# A minibinder interface with a clostridial HEAT repeat protein

The target, a HEAT repeat protein from Clostridia (possibly one domain of it): MRYICPVCFKIAEVGEEKCSNCGYDFKNISDDDYSEKLIKALNHPDYNVAYMAAKIIGELKIKKAEGELIKYLQNSVKTRKDPYIEQMVVWALGEIGGEKSYKFLLKNRDKFSILTKNIIEDSLKKIKTRMANKEGEAIGK

The starting minibinder: GNEELKEEIESRIDDLTLEGLFDFFELQKKILVRNDELKEAFFEVLDEQSDEVKELARKVFSQ

The two are predicted to dock like this:
Amino acid sequence: MRYICPVCFKIAEVGEEKCSNCGYDFKNISDDDYSEKLIKALNHPDYNVAYMAAKIIGELKIKKAEGELIKYLQNSVKTRKDPYIEQMVVWALGEIGGEKSYKFLLKNRDKFSILTKNIIEDSLKKIKTRMANKEGEAIGK
Amino acid sequence: GNEELKEEIESRIDDLTLEGLFDFFELQKKILVRNDELKEAFFEVLDEQSDEVKELARKVFSQ
């Protein structure tokens, strides 16, 4: 698994204690602070940084990023930007999203390329399963 | 369908640097396990790629 450094945004490997580029000590950042830096990085002008931010948000299950991921896709539909980041963002919504993400993806899936639509279908399945599990837990209690 | 999906996959491979291609293959690996249509299309495209591209894919998918 790869990270990005929260200070310089260079790629780092799991197990590194310090950023090899800027020397930032990874032990010095809280999970909340890292999450906030990742969410901000979604709008980074370097698309490799934005791509990695979306990937890590999904891998670490950073649920508070849901709104910003949806906003990213709304802007992408309007500007027809960068499909590589779109696809990672769609995947990340599959990992963390709920009803808001489900409705957005369902309504908008045909506005994206065939490859992105294919990833949307996978994410829709994951979100639907997650919503069904939450509903089952509530009923069972 | 399948032909349109293959054309887009091929276009992505052609447009990416090797670093970007590693990330693209890693994303596909996360999805292919659950998506037979994508899996079929993806590997059909991969068979036609250069040895360098195939070797990178082998490293990603053999993990």
């Amino acid at each position: 698994m790869r990270y990005i450094c929260p200070v310089c945004f260079k790629i780092a490997e799991v197990g590194e204690e310090k950023c090899s580029n800027c020397g930032y000590d990874f032990k010095n950042i809280s999970d909340d602070d890292y999450s906030e830096k990742l969410i901000k990085a979604l709008n980074h002008p370097d698309y490799n940084v934005a791509y990695m931010a979306a990937k890590i948000i999904g891998e670490l299950k950073i649920k508070k990023a849901e709104g910003e991921l949806i906003k990213y896709l709304q802007n992408s539909v309007k500007t027809r930007k960068d499909p590589y980041i779109e696809q990672m963002v769609v995947w990340a919504l599959g990992e963390i999203g709920g009803e808001k993400s489900y409705k957005f993806l369902l309504k908008n899936r045909d506005k994206f390329s065939i490859l992105t639509k294919n990833i949307i279908e996978d994410s829709l399945k994951k979100i639907k399963t997650r919503m069904a599990n939450k509903e089952g837990e509530a009923i069972g209690k | 369908g399948n032909e349109e999906l293959k054309e887009e996959i091929e276009s992505r491979i052609d447009d990416l640097t090797l670093e970007g291609l590693f990330d693209f293959f890693e994303l596909q690996k996360k999805i292919l396990v659950r998506n037979d249509e994508l899996k079929e299309a993806f590997f059909e495209v991969l068979d036609e790629q250069s040895d360098e591209v195939k070797e990178l894919a082998r490293k990603v998918f053999s993990q």

All structures and effects described here come from a prediction model and its scoring of the interface, and none has been confirmed by experiment.

## The binder's first two helices

The first mutant combined L27M, K30Q and R34L. In the starting design, which served as the baseline, L27 of helix 2 lay against target Q87, M88 and W91. K30 rested on target W91 and paired with E59, while R34, in the following loop, paired with target D122 and touched K126. By the score, this mutant was far inferior. The model could not place it reliably on the target. Removing both positive charges while reshaping a hydrophobic contact may have cost too much, although the effects cannot be separated.

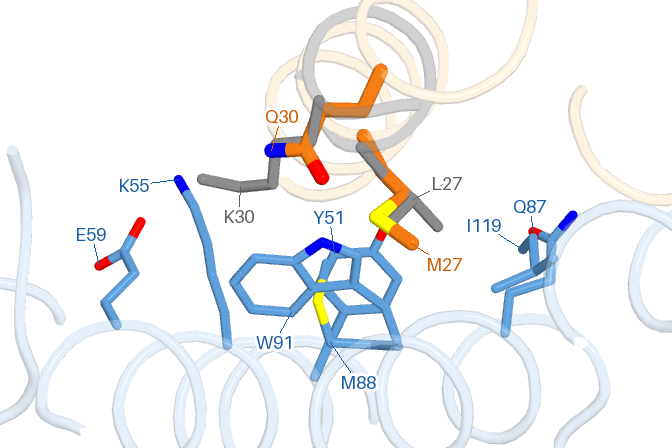
L27M and K30Q near target E59, Q87, M88 and W91, with old side chains gray, new ones orange and target residues blue. In every panel, a dashed line is a polar contact in that particular model; the text counts only contacts that most of the models share.

Next came I9L and D15F. I9, in helix 1, touched target L115, whereas D15 had no lasting partner. The pair proved inferior to the baseline by the score. L9 still met L115 and F15 found no steady partner, so the contacts leave the decline unexplained.

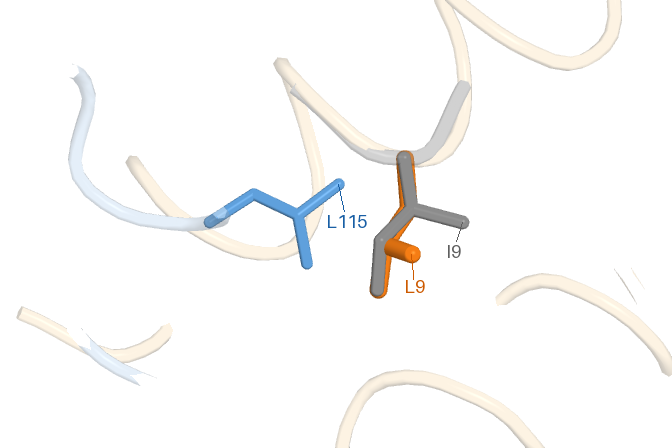
I9L beside target L115.

F22E and D23N altered neighbors in helix 2. F22 only grazed target R2, while D23 formed a salt bridge with R2 and met target Y51 through packing and a backbone hydrogen bond. The score was essentially unchanged, and the baseline stayed. E22 made no stable contact. N23 gave up the salt bridge but kept Y51, hydrogen-bonded to target N48 and touched Y84, which may have compensated.

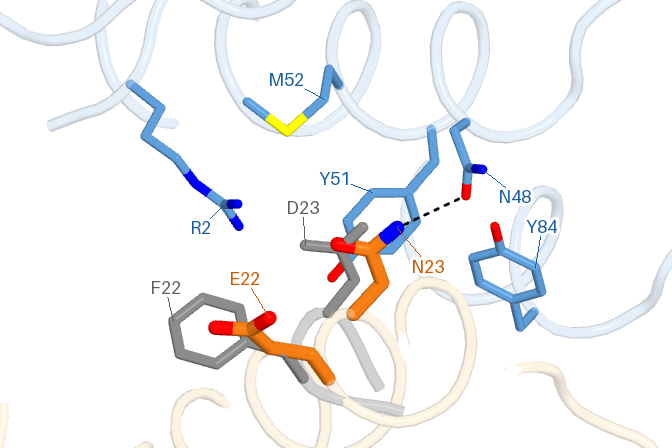
D23N and F22E near target R2, N48, Y51 and Y84.

Another mutant joined D23N, at the partner of target R2 and Y51, with I31E and R34K. I31 had nestled against target W91, I119 and D122, and R34 had paired with D122. The result was inferior by the score. N23 again touched Y51 and Y84, and K34 preserved the salt bridge, but E31 brought a negative charge close to D122. Binder L27 and K30 also left W91. Repulsion and lost packing probably outweighed new contacts elsewhere, such as a hydrogen bond from binder Q28 to target Q87.

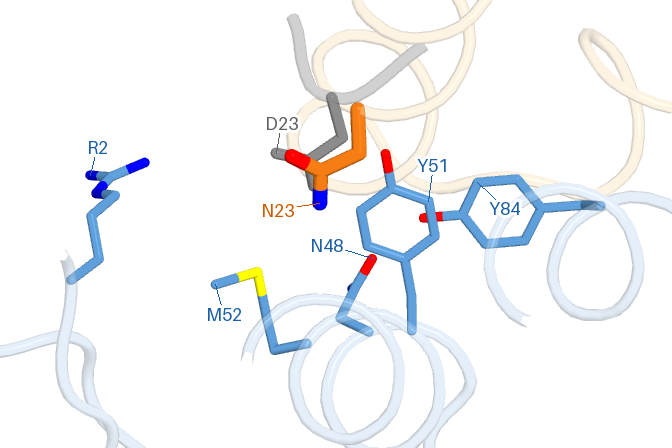
D23N among target R2, N48, Y51, M52 and Y84.

## Helix 1 and the flanking loops

E8L, I9V and E19Q were tested together. E8 packed against target I114 and L115 and hydrogen-bonded to their backbone and to S113. I9 touched target L115, and E19 had no consistent partner. The score put this mutant far below the baseline, and no dependable binding mode emerged. Leucine cannot accept hydrogen bonds through its side chain, so losing the E8 network is a plausible cause.

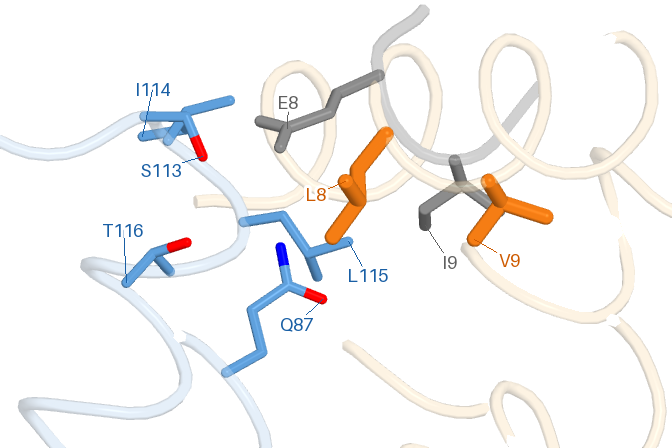
E8L and I9V, overlaid on the baseline pose, near target S113, I114 and L115.

F22I and N35V replaced a residue that brushed target R2 and a loop residue that hydrogen-bonded to target N118. This combination was far inferior by the score, with its position on the target uncertain. Valine lacks the amide for that bond, and its branched side chain might strain the loop, but F22I could also have contributed.

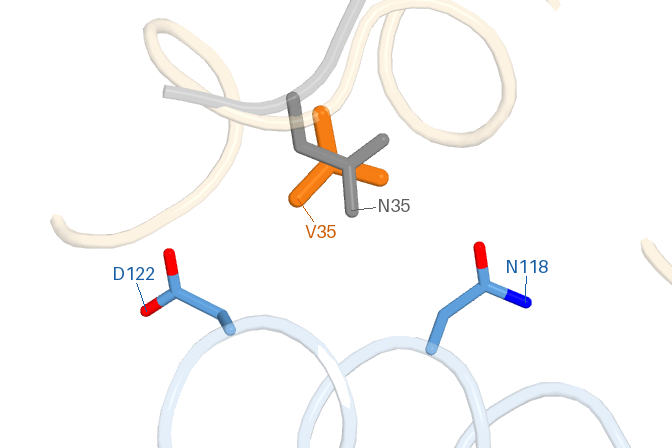
N35V near target N118 and D122.

E8D, L16V and E19K shortened the glutamate bonded to target S113, I114 and L115, trimmed the loop leucine resting on target Y84, and reversed a charge with no steady partner. Measured against the baseline by the score, the mutant was far inferior. It had no trustworthy pose. Aspartate keeps the charge of glutamate but may be too short to reach the same backbone groups, and valine offers Y84 less surface.

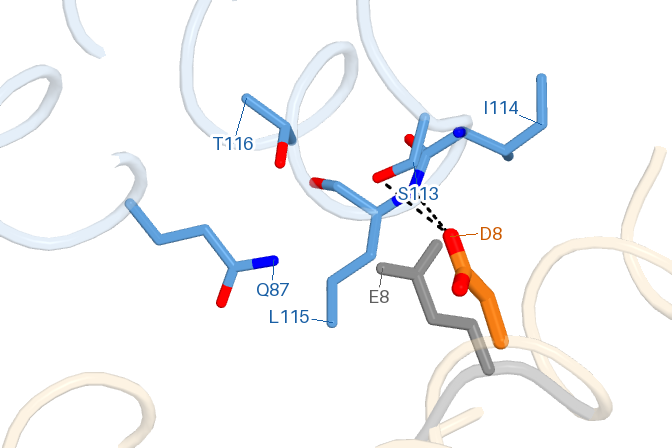
E8D near target S113, I114 and L115.

L16M and N35S changed the loop residues that met target Y84 and N118, respectively. They yielded a design inferior by the score. M16 stayed on Y84, but the shorter S35 hardly reached N118. Binder E8 also lost its packing with target I114, and I31 with D122, suggesting a generally looser fit.

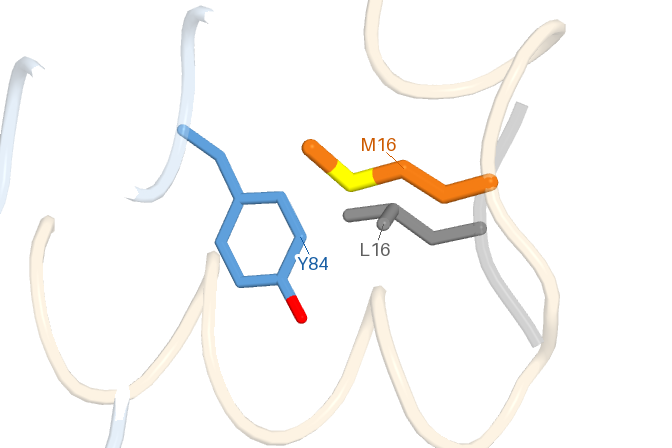
L16M beside target Y84.

The next mutant carried F24L and R34N. F24 had pressed on target L115, and R34 had paired with target D122 and touched K126. It came out inferior by the score. L24 left L115 and only skimmed Y84, N34 scarcely met D122, and binder I31 lost D122 as well. Both replacements were smaller, and the loss of reach and charge probably mattered.

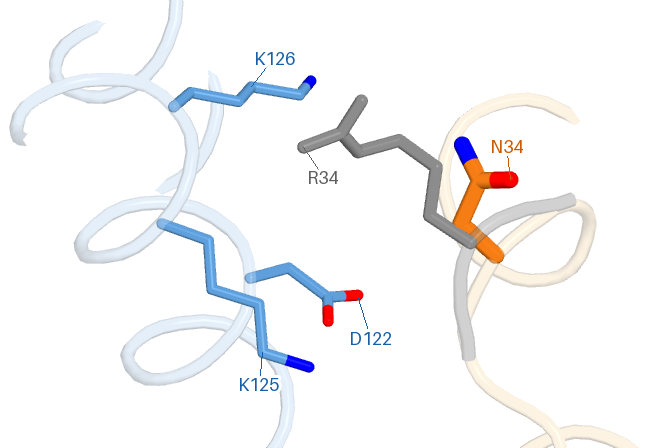
R34N near target D122, K125 and K126.

## Contacts around target L115 and W91

L5M, E8R and E26D affected both helices. L5 sat against target I114, L115 and N118, E8 bonded to the S113–L115 stretch, and E26 paired with target K55. The score marked the mutant as far inferior, and the model settled on no reliable complex. Arginine donates hydrogen bonds, so it is probably a poor stand-in for a carboxylate facing backbone NH groups. The shorter D26 may also have struggled to reach K55.

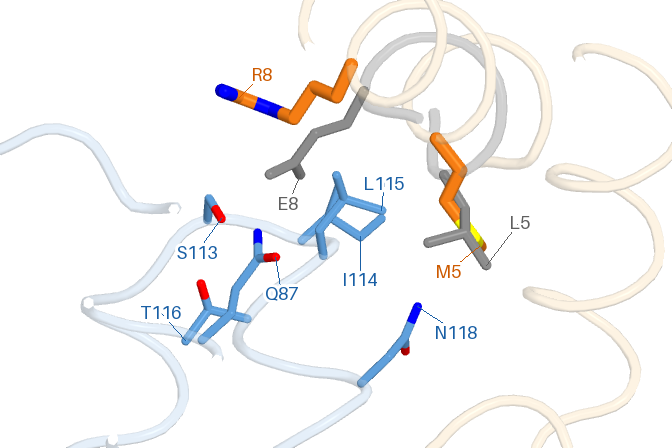
E8R and L5M near target S113, I114, L115 and N118.

L27H, K30R and N35L were then combined. L27 had covered target Q87, M88 and W91, K30 had met W91 and E59, and N35 had bonded to N118. This mutant was far inferior by the score and could not be docked with confidence. Arginine preserved the positive charge, but a polar histidine on a largely hydrophobic patch and the loss of the N35 amide were possible liabilities.

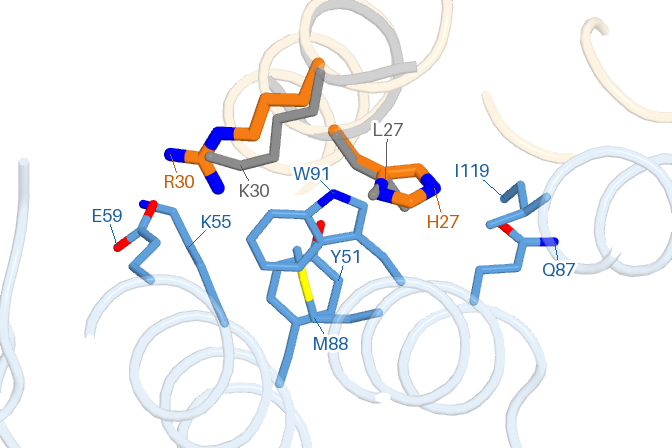
L27H and K30R, overlaid on the baseline pose, near target E59, Q87, M88 and W91.

L5M and L27E replaced the leucine on target I114, L115 and N118 and the leucine on Q87, M88 and W91. By the score, a far inferior design resulted, with no credible placement. Burying a carboxylate against methionine and tryptophan would be costly, though L5M was never tested alone and may share the blame.

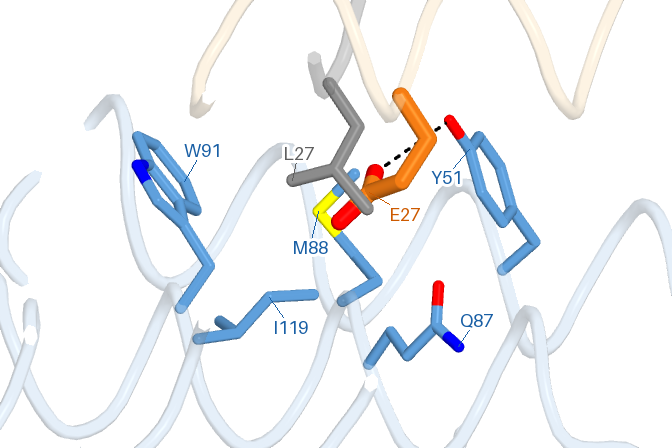
L27E near target Q87, M88, W91 and I119.

L5I and K30W changed the branching of the residue on target I114, L115 and N118 and enlarged the one that met W91 and E59. The pair ranked far inferior by the score. With no reliable pose, the reasons are tentative: isoleucine fills space differently from leucine, and tryptophan adds bulk while removing the charge that complemented E59.

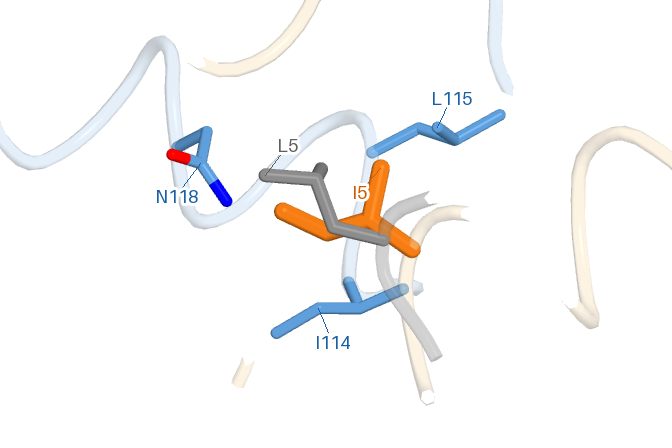
L5I near target I114, L115 and N118.

E8K and L27P revisited the binder's contacts with target S113–L115 and with Q87, M88 and W91. The mutant was far inferior by the score, and its binding mode was unresolved. Lysine cannot accept the hydrogen bonds that glutamate did, and proline tends to disrupt a helix, so either substitution could have been responsible.

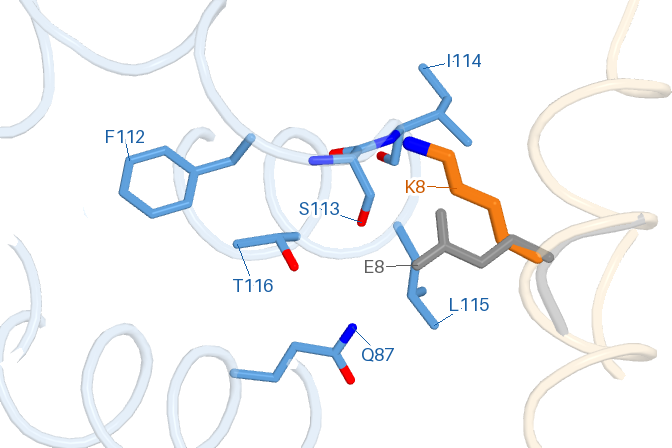
E8K, overlaid on the baseline pose, near target S113, I114 and L115.

## Around target Y84, N48 and Q87

R12M was paired with D23N. R12, in helix 1, had leaned on target Y84, and D23 had engaged target R2 and Y51. This mutant was far superior by the score and became the baseline. M12 packed against both P83 and Y84, while N23 kept Y51 and added packing and a hydrogen bond with Y84. Binder E8 gained packing with target S113 and L27 with I119, although R34 left K126. Neutral side chains probably fitted around the Y84 ring at a lower cost in shed water. D23N had brought no gain in its earlier combinations, which points toward R12M or the pairing, but R12M was not tested separately.

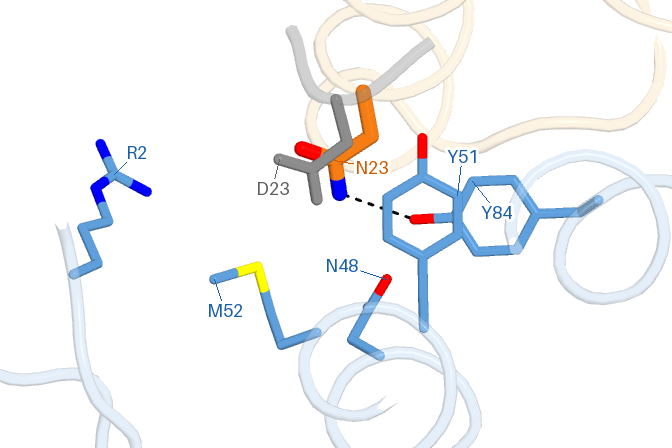
D23N among target R2, N48, Y51, M52 and Y84.

E10A, E19F and I31L were added to that design. E10 had no steady partner, E19 now touched and hydrogen-bonded to target N48, and I31 lay on target I119 and D122. The score rated the mutant superior, and all three substitutions were carried forward. F19 spread across target I11, N48 and M52, L31 met N118 and I119, and A10 stayed out of contact. Binder Q28 gained a hydrogen bond to target Q87, while N35 lost its bond to N118. The added hydrophobic coverage by F19 is an attractive explanation, though its share is unknown.

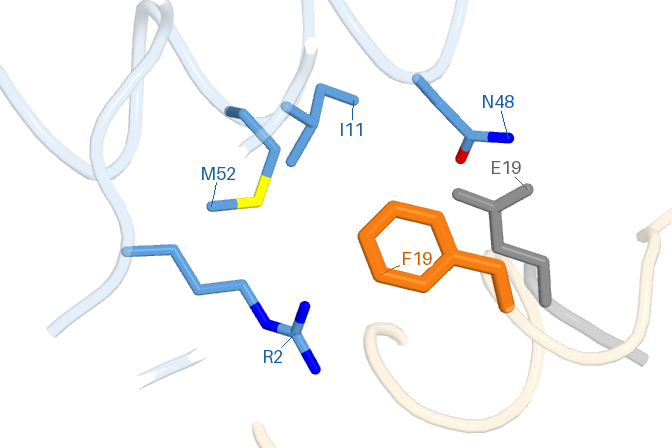
E19F near target R2, I11, N48 and M52.

Q28F and L46I came next. Q28 was hydrogen-bonded to target Q87, whereas L46, in helix 3, had no regular contact. Relative to the updated baseline, the mutant was inferior by the score. F28 packed on Q87, L115 and I119, and I46 remained without a partner. Binder N35 regained target N118, but L31 traded N118 for D122 and E8 lost packing with S113 and I114. The ring may have shifted the binder while sacrificing a useful polar bond.

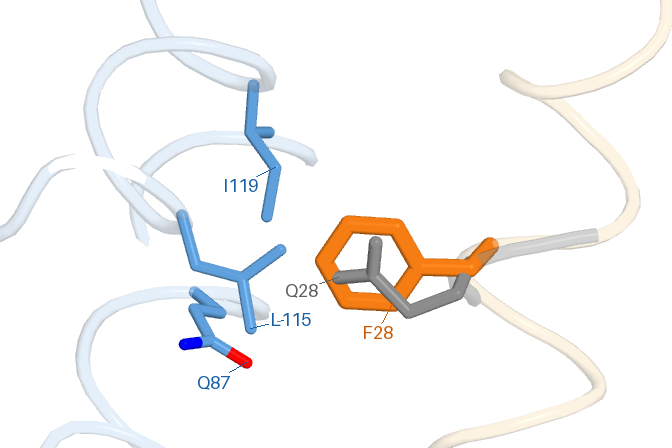
Q28F near target Q87, L115 and I119.

Q28F was also tried with E7Q, replacing the partner of target Q87 and a helix 1 residue with no steady contact. This version, too, was inferior by the score. F28 touched only L115, and Q7 found no partner. Binder K30 paired with target E59, and N35 and E37 bonded to N118, but E8 lost packing with S113, M12 with P83 and F19 with M52. Two declines with different companions suggest that phenylalanine suited position 28 less well than glutamine.

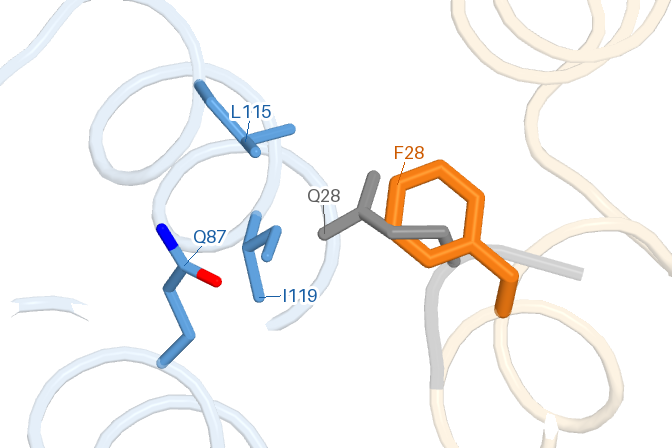
Q28F beside target Q87, L115 and I119.

## The interface as a whole

The best design carried E10A, R12M, E19F, D23N and I31L. It was far superior to the start by the score, and its interface was predicted with confidence.

Its sequence: GNEELKEEIASMIDDLTLFGLFNFFELQKKLLVRNDELKEAFFEVLDEQSDEVKELARKVFSQ

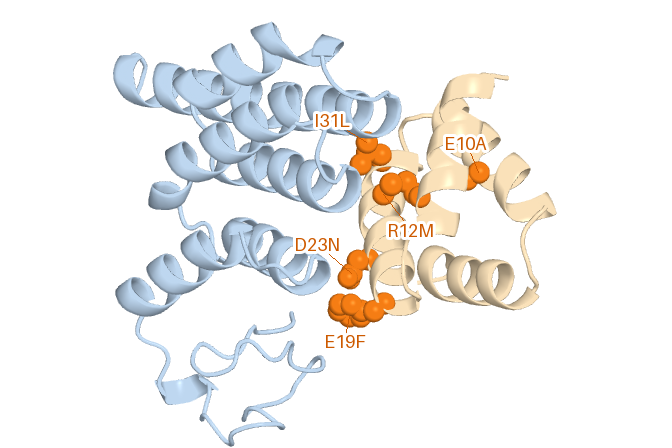
The whole final complex, with the target pale blue, the binder pale orange and side chains that differ from the start as orange spheres.

The predictions favor a binder that covers this target's hydrophobic patches and retains a few well-placed polar groups. In helix 1, that means glutamate at position 8 for target S113 and the I114–L115 backbone, with L5 and I9 packing alongside. In helix 2, it means F24 on target L115, L27 on Q87, M88, W91 and I119, and an aliphatic residue at 31 on I119. Every mutant altering position 5, 8 or 27 was far inferior, though each also carried other substitutions.

Around target Y84, the predictions favor the neutral set of M12, L16 and N23, with F19 nearby on target I11, N48 and M52. The favored polar partners are binder E26 for target K55, Q28 for Q87 and R34 for D122, while binder K30 rests on W91. They argue against shortening, neutralizing or reversing the charge of E8, placing polar residues or proline at 27, putting an acid at 31 beside target D122, and trading the Q28 amide for an aromatic ring.